# Nanobody design against a bacterial DUF721 protein

The target was a DUF721 domain-containing protein from bacteria.

Target sequence: MHRRWMMPETIRGEMRPLGYLIELWASSLGIRKRLLEWRACCLWKEVVGEAIARHATAVGVQEGVLVVRVQSAPWRNELFFMKSDIVDKVNRKVGRKVIKDIRFIQ

Starting nanobody (both chains numbered sequentially): QVQLVESGGGLVQAGGSLRLSCAASGSSISRYVIGWYRQAPGKQRDFLAVILRLGVTDYADSVKGRFTISRDNAKNTAYLQMNSLKVEDTAVYYCAAVSFGPYGQDYWGQGTQVTVSS

The two are predicted to dock like this:
């Protein structure tokens, strides 16, 4: 249950087992990572501009891959050659490297 | 860094045509997505047309069929051909160059006035 931290609790002067502290730290990093991925997804329109966003919609992030729906093959081809530049700009606006690639779907 | 200078604006009668030019210097226009925008006094800047690096284009609904964006990388210049002009097309017209590189910025020209008289 929510008693996953029933290992000895830390009070002033007492130490919790190291594995518990590592687990807490890792959990907060996972939440932060998902929040940053969500922010990256929300930044799509700002990064690519309204004209591109009319033809390409960010729909989510999976394992650091930004998933973008583009129904038009010519638009997918254009965006494919801009992929690395878009990734760099998204990560810059987020403030850290969260997105590693873009997958275009139909 | 790229500097953009628009030209070709002026006074034209409704139904007429104008061709705007966006001359680039300091960098090759081929590295950029190029857009045309306009702003009437007291209004927000409106998107008109975009041309991507490989030549794919798109237009705002209000100008589709009347305006054509193009680029000539050899002359380092982009164009907006405007046909069937209407009084409501009166505005300052701007070109913009967009780079998505690590420090990419939007670059804007100074604008050129287009006035359509009835």

All structures and effects described here were computed, and none was confirmed by experiment.

## CDR2 and CDR3 along the target's helices

The first design carried Val56→Ala in the binder's CDR2, a change predicted to be harmless but of no benefit. Valine had rested against target Pro74, Trp75 and Glu78, with a hydrogen bond from its backbone to Glu78. The smaller alanine still met Trp75 and Glu78 but gave up Pro74 and the hydrogen bond, losses that apparently mattered little in this setting. The starting nanobody remained the current lead.

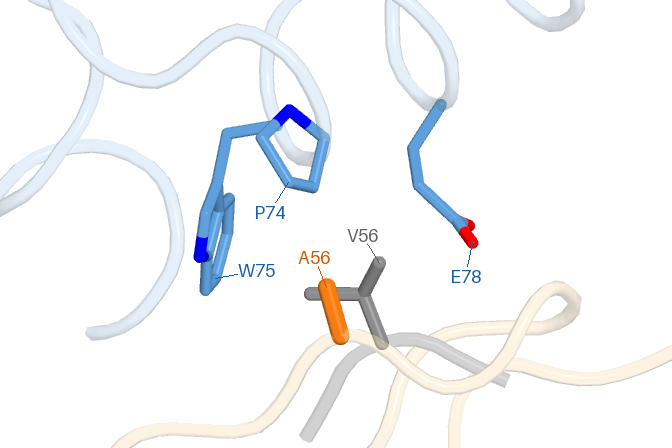
Binder Val56→Ala beside target Pro74, Trp75 and Glu78, with the old side chain in gray, the new one in orange and the target's residues in blue. Each close-up shows one of several predicted models, with close polar atoms joined by dashes; the text follows the consensus of the predictions, so the two can differ.

With Phe100→Tyr in the binder's CDR3, the modelled interaction got much stronger. Phenylalanine had sat among target Val48, Ile52, Met82 and Asp85. Tyrosine kept the first three, exchanged Asp85 for Val47 and Ile86, and formed a hydrogen bond to the backbone of Val48. Elsewhere, binder Arg53 gained contact with target Phe81, and binder Pro102 with target Asp88. The added hydroxyl probably helped anchor the ring in this largely hydrophobic patch, with the target's backbone providing a polar partner. This design became the current lead.

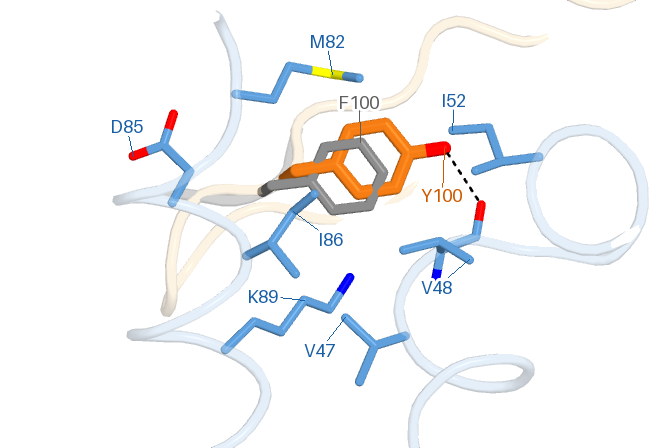
Binder Phe100→Tyr among target Val47, Val48, Ile52, Met82, Asp85, Ile86 and Lys89.

Leu54→Phe, in the binder's CDR2, left predicted binding about where it was. Both side chains lay against target Glu78 and Phe81, and the backbone hydrogen bond to Glu78 persisted, while neighbouring binder Arg53 lost its contact with Phe81. The ring found no partner that leucine had missed, and the change was not kept.

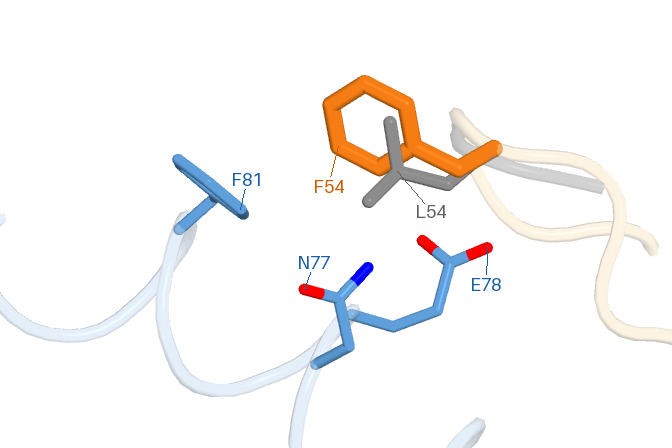
Binder Leu54→Phe with target Asn77, Glu78 and Phe81.

The CDR3 change Tyr103→Ile was predicted to weaken binding. In the current lead, binder Tyr103 both leaned on target Arg92 and hydrogen-bonded to it. Isoleucine made no consistent contact with the target, and binder Pro102 also came away from target Asp88. A flat ring can lie along an arginine side chain in a way that a short, branched group cannot, which may explain the loss. Tyr103 stayed.

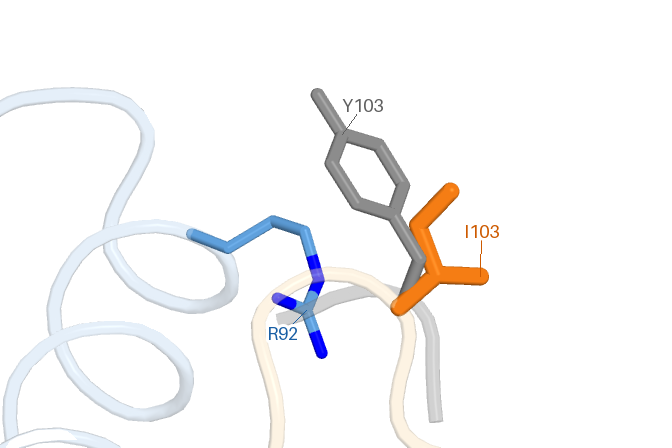
Binder Tyr103→Ile next to target Arg92.

## CDR2 near target Trp75 and Arg54

Val56→Ile in the binder's CDR2 was predicted to be harmful. Isoleucine touched the same target residues as valine, namely Pro74, Trp75 and Glu78, and preserved the backbone hydrogen bond to Glu78. The contacts therefore did not explain the result, although the extra carbon may have been awkward to accommodate. The current lead kept its valine.

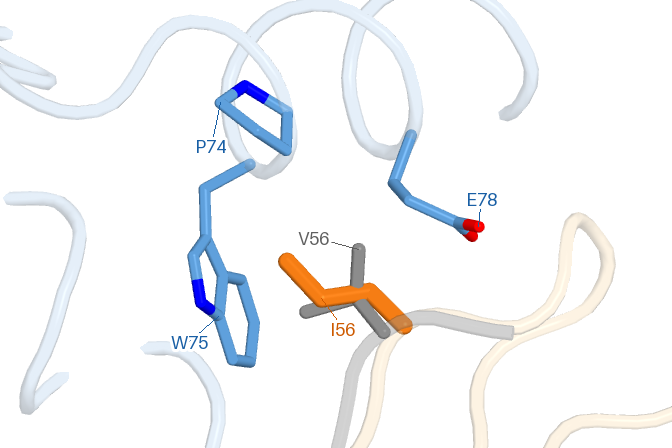
Binder Val56→Ile with target Pro74, Trp75 and Glu78.

The next design made the CDR2 change Leu52→Gly, and the modelled interaction got weaker. Binder Leu52 had lain against target Trp75 and Glu78, whereas glycine only grazed Glu78. Binder Val50 picked up a contact with Trp75, but binder Pro102 lost target Asp88. Removing the side chain probably left hydrophobic surface uncovered and may also have loosened the loop. The change was dropped.

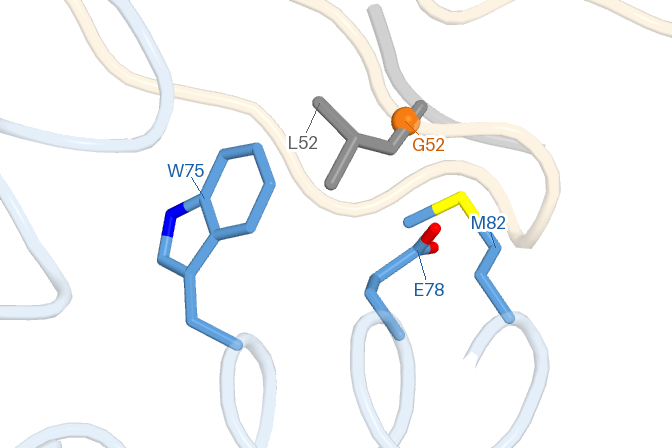
Binder Leu52→Gly near target Trp75, Glu78 and Met82.

At the end of the binder's CDR2, Tyr59→Val was predicted to be neutral. Tyrosine had formed a hydrogen bond to target Arg54 through its backbone, and valine retained only a marginal contact with that residue. Neither the bond nor the aromatic ring seemed to contribute much, and the current lead was unchanged.

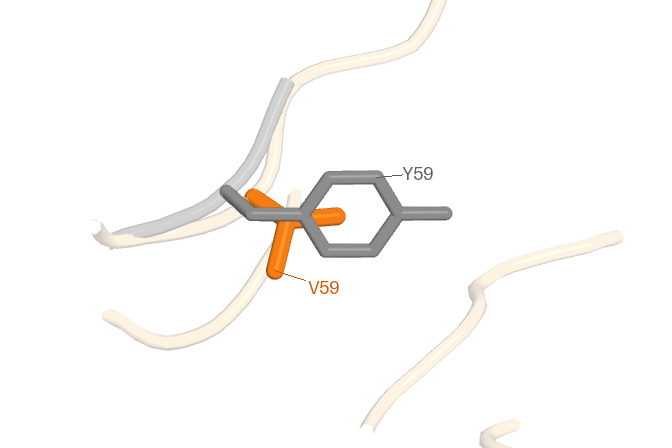
The binder's Tyr59→Val change, with no target residue near enough to be drawn.

Val56→Asp, also in the binder's CDR2, was predicted to weaken binding severely. The variant could not be placed on the target with confidence, so there were no new contacts to interpret. Valine had occupied a spot lined by target Pro74, Trp75 and Glu78. An aspartate there would put a negative charge against two largely nonpolar rings and close to another carboxylate, a plausible reason for so large a loss. The design was set aside.

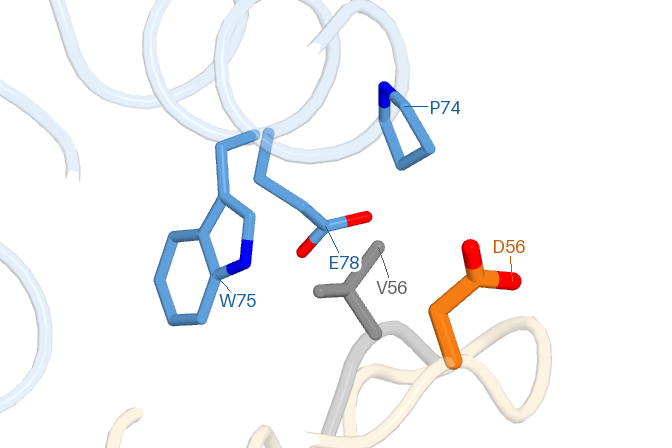
Binder Val56→Asp alongside target Pro74, Trp75 and Glu78.

## The aromatic residues of CDR3

When the binder received Tyr100→Ile, the modelled interaction got far weaker. Tyrosine had contacted target Val47, Val48, Ile52, Met82 and Ile86 and bonded to the Val48 backbone, while the isoleucine design gave no reliable arrangement of the complex. Since phenylalanine had also settled into this patch, hydrophobic character alone appeared insufficient, and the reach and flat shape of a ring probably mattered. The current lead retained Tyr100.

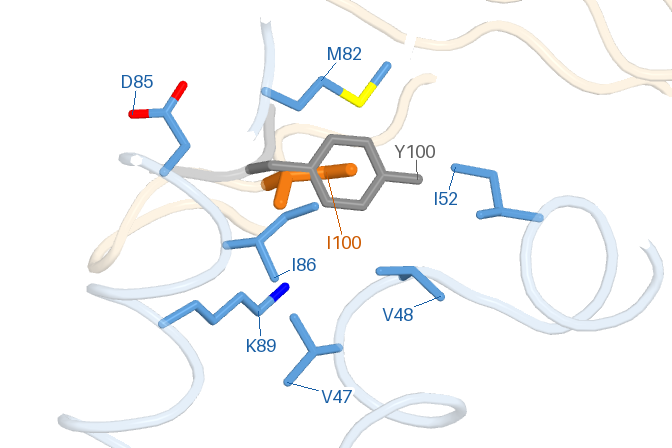
Binder Tyr100→Ile with target Val47, Val48, Ile52, Met82, Asp85, Ile86 and Lys89.

Further along the binder's CDR3, Tyr103→Phe was predicted to be harmless, though it brought no gain and was not adopted. Phenylalanine stayed against target Arg92 but lacked the hydrogen bond that tyrosine had made. Taken with the isoleucine design at this position, the result suggested that the ring was the useful part of Tyr103 and that its hydroxyl was dispensable.

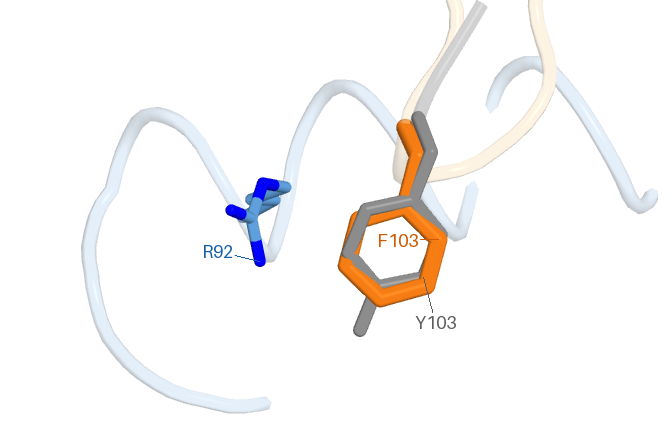
Binder Tyr103→Phe beside target Arg92.

## CDR2 around target Glu78

Leu54→Arg in the binder was predicted to be harmful. Arginine maintained the contacts with target Glu78 and Phe81 and the backbone hydrogen bond to Glu78, but formed no salt bridge with that glutamate. Binder Arg53 lost its contact with Phe81, yet the same loss had been tolerated with Phe54, so the contacts alone did not account for the outcome. A charged side chain may simply have suited the surface of Phe81 less well than a nonpolar one. Leucine was retained.

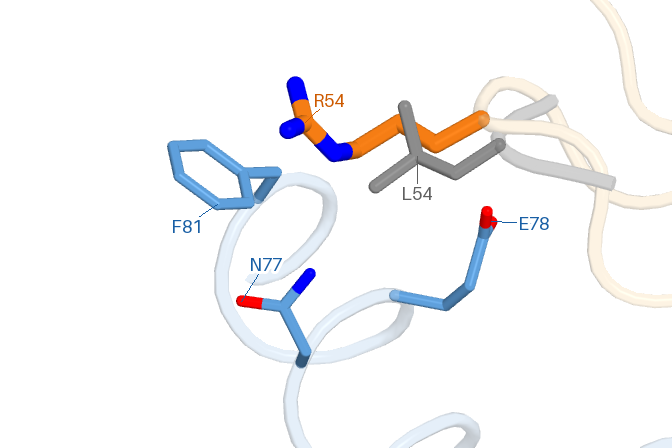
Binder Leu54→Arg near target Asn77, Glu78 and Phe81.

Leu52→Phe in the same loop was predicted to strengthen binding. Binder Leu52 had reached only target Trp75 and Glu78, and phenylalanine added Ala51, Ile52 and Met82. The surroundings adjusted as well: target Ala51 gained a contact with binder Asp58 and lost those with binder Phe47 and Val50, and the backbone of binder Val56 no longer bonded to Glu78. The larger ring seemed to fill the hydrophobic space between two helical stretches of the target, a reading consistent with the loss seen for glycine. This design, carrying Leu52→Phe + Phe100→Tyr, became the current lead.

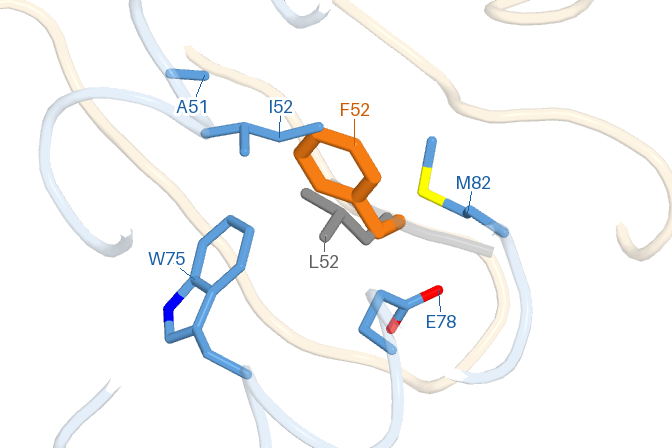
Binder Leu52→Phe among target Ala51, Ile52, Trp75, Glu78 and Met82.

Val56→Ala was then tried on the binder containing Phe52 and Tyr100, and the modelled interaction got weaker. As before, alanine kept target Trp75 and Glu78 and lost Pro74. Its backbone regained the hydrogen bond to Glu78 and binder Asp58 settled against target His55, but binder Tyr103 no longer rested on target Arg92. The same change had been neutral in the starting nanobody, so its cost evidently depended on the rest of the interface, perhaps through a small shift in how the binder sat. Valine stayed in place.

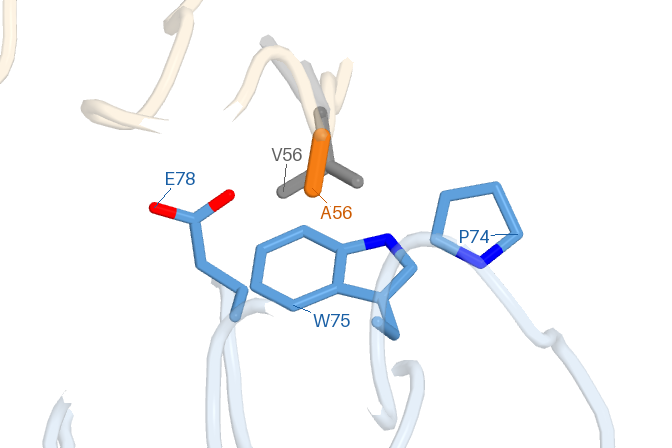
Binder Val56→Ala with target Pro74, Trp75 and Glu78.

The binder change Leu54→Tyr made no appreciable difference to predicted binding. Like phenylalanine before it, tyrosine reproduced leucine's contacts with target Glu78 and Phe81 and its backbone hydrogen bond, while binder Arg53 lost touch with Phe81. The position appeared to accept large uncharged side chains without favouring a ring, and the current lead stood.

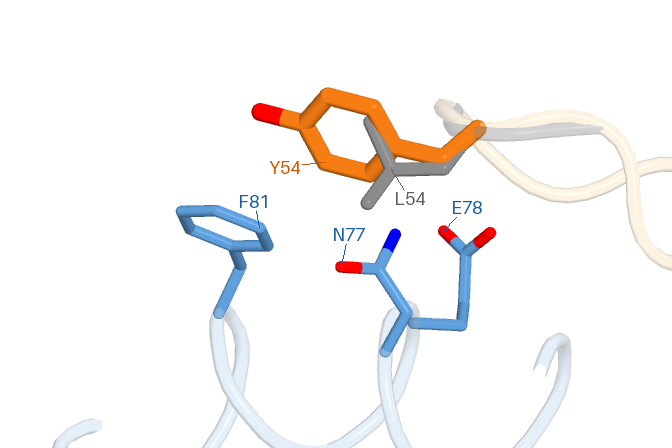
Binder Leu54→Tyr beside target Asn77, Glu78 and Phe81.

## CDR3 between target Val48 and Met82

Tyr100→Trp in the binder was predicted to be helpful. In the current lead, tyrosine contacted only target Val48, Ile52 and Met82 and no longer showed its earlier hydrogen bond. Tryptophan held on to Val48 and Met82, gave up Ile52, and extended to Asp85, Ile86 and Lys89. Its double ring probably covered more of the helix face, including the nonpolar stems of the charged residues. Across phenylalanine, tyrosine, isoleucine and tryptophan, the pattern suggested a preference for an aromatic side chain with long reach. The design with Phe52 and Trp100 became the current lead.

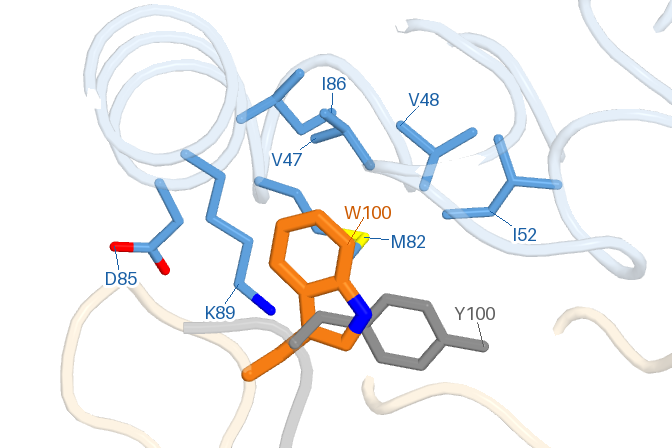
Binder Tyr100→Trp among target Val47, Val48, Ile52, Met82, Asp85, Ile86 and Lys89.

## The CDR2 turn and its flank

With Leu54→Asp in the binder, the modelled interaction got much weaker. Leucine had lain against target Asn77, Glu78 and Phe81, with its backbone bonded to Glu78, and no dependable placement emerged for the variant. Aspartate would remove nonpolar cover from Phe81 and probably repel Glu78, the residue held by the backbone of this turn. That repulsion could explain why a negative charge here cost more than a positive one had. The change was discarded.

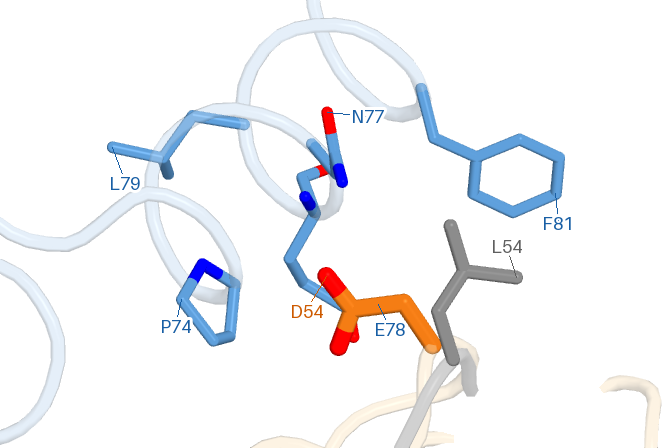
Binder Leu54→Asp, laid onto the earlier design's pose, with target Pro74, Asn77, Glu78, Leu79 and Phe81.

One position earlier in the binder, Arg53→Ala was predicted to weaken binding. Alanine preserved both the backbone hydrogen bond to target Glu78 and the contact with Phe81, so the contacts offered no clear explanation. Arginine may have contributed a longer-range attraction to the target's acidic residues or helped shape the loop. It remained in the current lead.

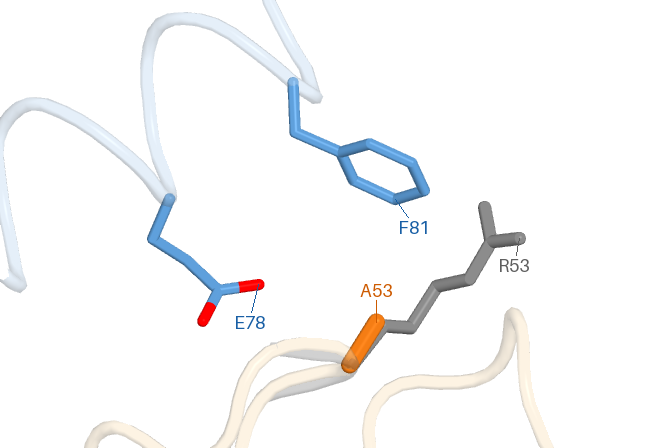
Binder Arg53→Ala next to target Glu78 and Phe81.

Thr57→Ala in the binder's CDR2 was predicted to be harmless. Threonine and alanine alike only brushed target His55 and Trp75, suggesting that this side chain had little part in the interface. With nothing gained, the change was not carried forward.

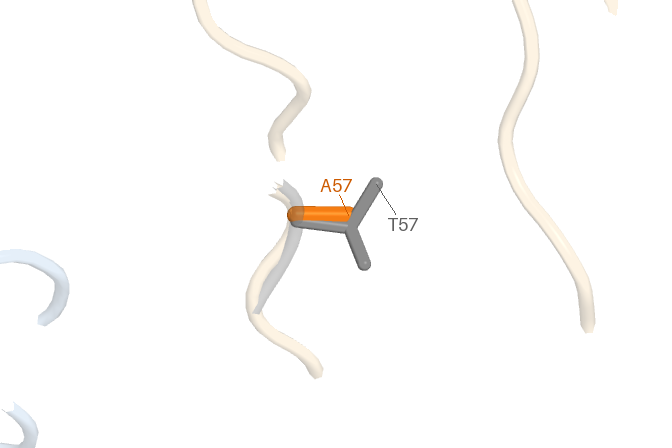
The binder's Thr57→Ala change, with no target residue close enough to be shown.

## The interface as a whole

The best design overall carried Leu52→Phe + Phe100→Trp. It was predicted to bind much more strongly than the starting nanobody, and its interface was modelled with confidence.

Final sequence: QVQLVESGGGLVQAGGSLRLSCAASGSSISRYVIGWYRQAPGKQRDFLAVIFRLGVTDYADSVKGRFTISRDNAKNTAYLQMNSLKVEDTAVYYCAAVSWGPYGQDYWGQGTQVTVSS

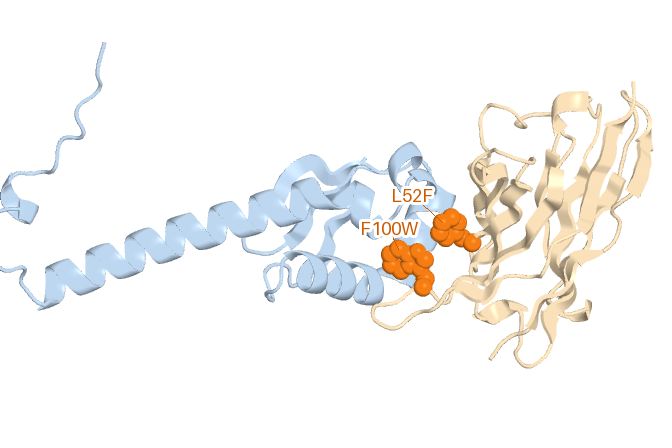
The whole final complex, with the target in pale blue, the binder in pale orange and the changed side chains, Phe52 and Trp100, as orange spheres.

The predictions favoured large aromatic side chains at binder positions 52 and 100, both meeting target Met82. Phe52 bridged from target Ala51 and Ile52 to Trp75 and Glu78, while Trp100 stretched from target Val48 to Asp85, Ile86 and Lys89. In the CDR2 turn, the backbones of binder Arg53, Leu54 and Gly55 hydrogen-bonded to target Glu78. Here the preferred side chains were arginine over alanine at 53, a large uncharged residue at 54, and valine at 56.

Around this core, binder Asp58 formed a salt bridge with target Arg54 and a hydrogen bond with His55, and binder Pro102 lay against target Asp88 and Arg92. Neither binder position was varied, nor was Gly55. An aromatic ring was favoured at binder position 103 when tested, although Tyr103 was not among the final design's main contacts. Binder positions 57 and 59 tolerated the smaller residues tried.

The predictions argued most strongly against aspartate at binder positions 54 and 56, next to target Glu78, and against replacing the ring at 100 with isoleucine. They also disfavoured glycine at 52, arginine at 54, isoleucine at 56 or 103 and, once Phe52 and Tyr100 were present, alanine at 56.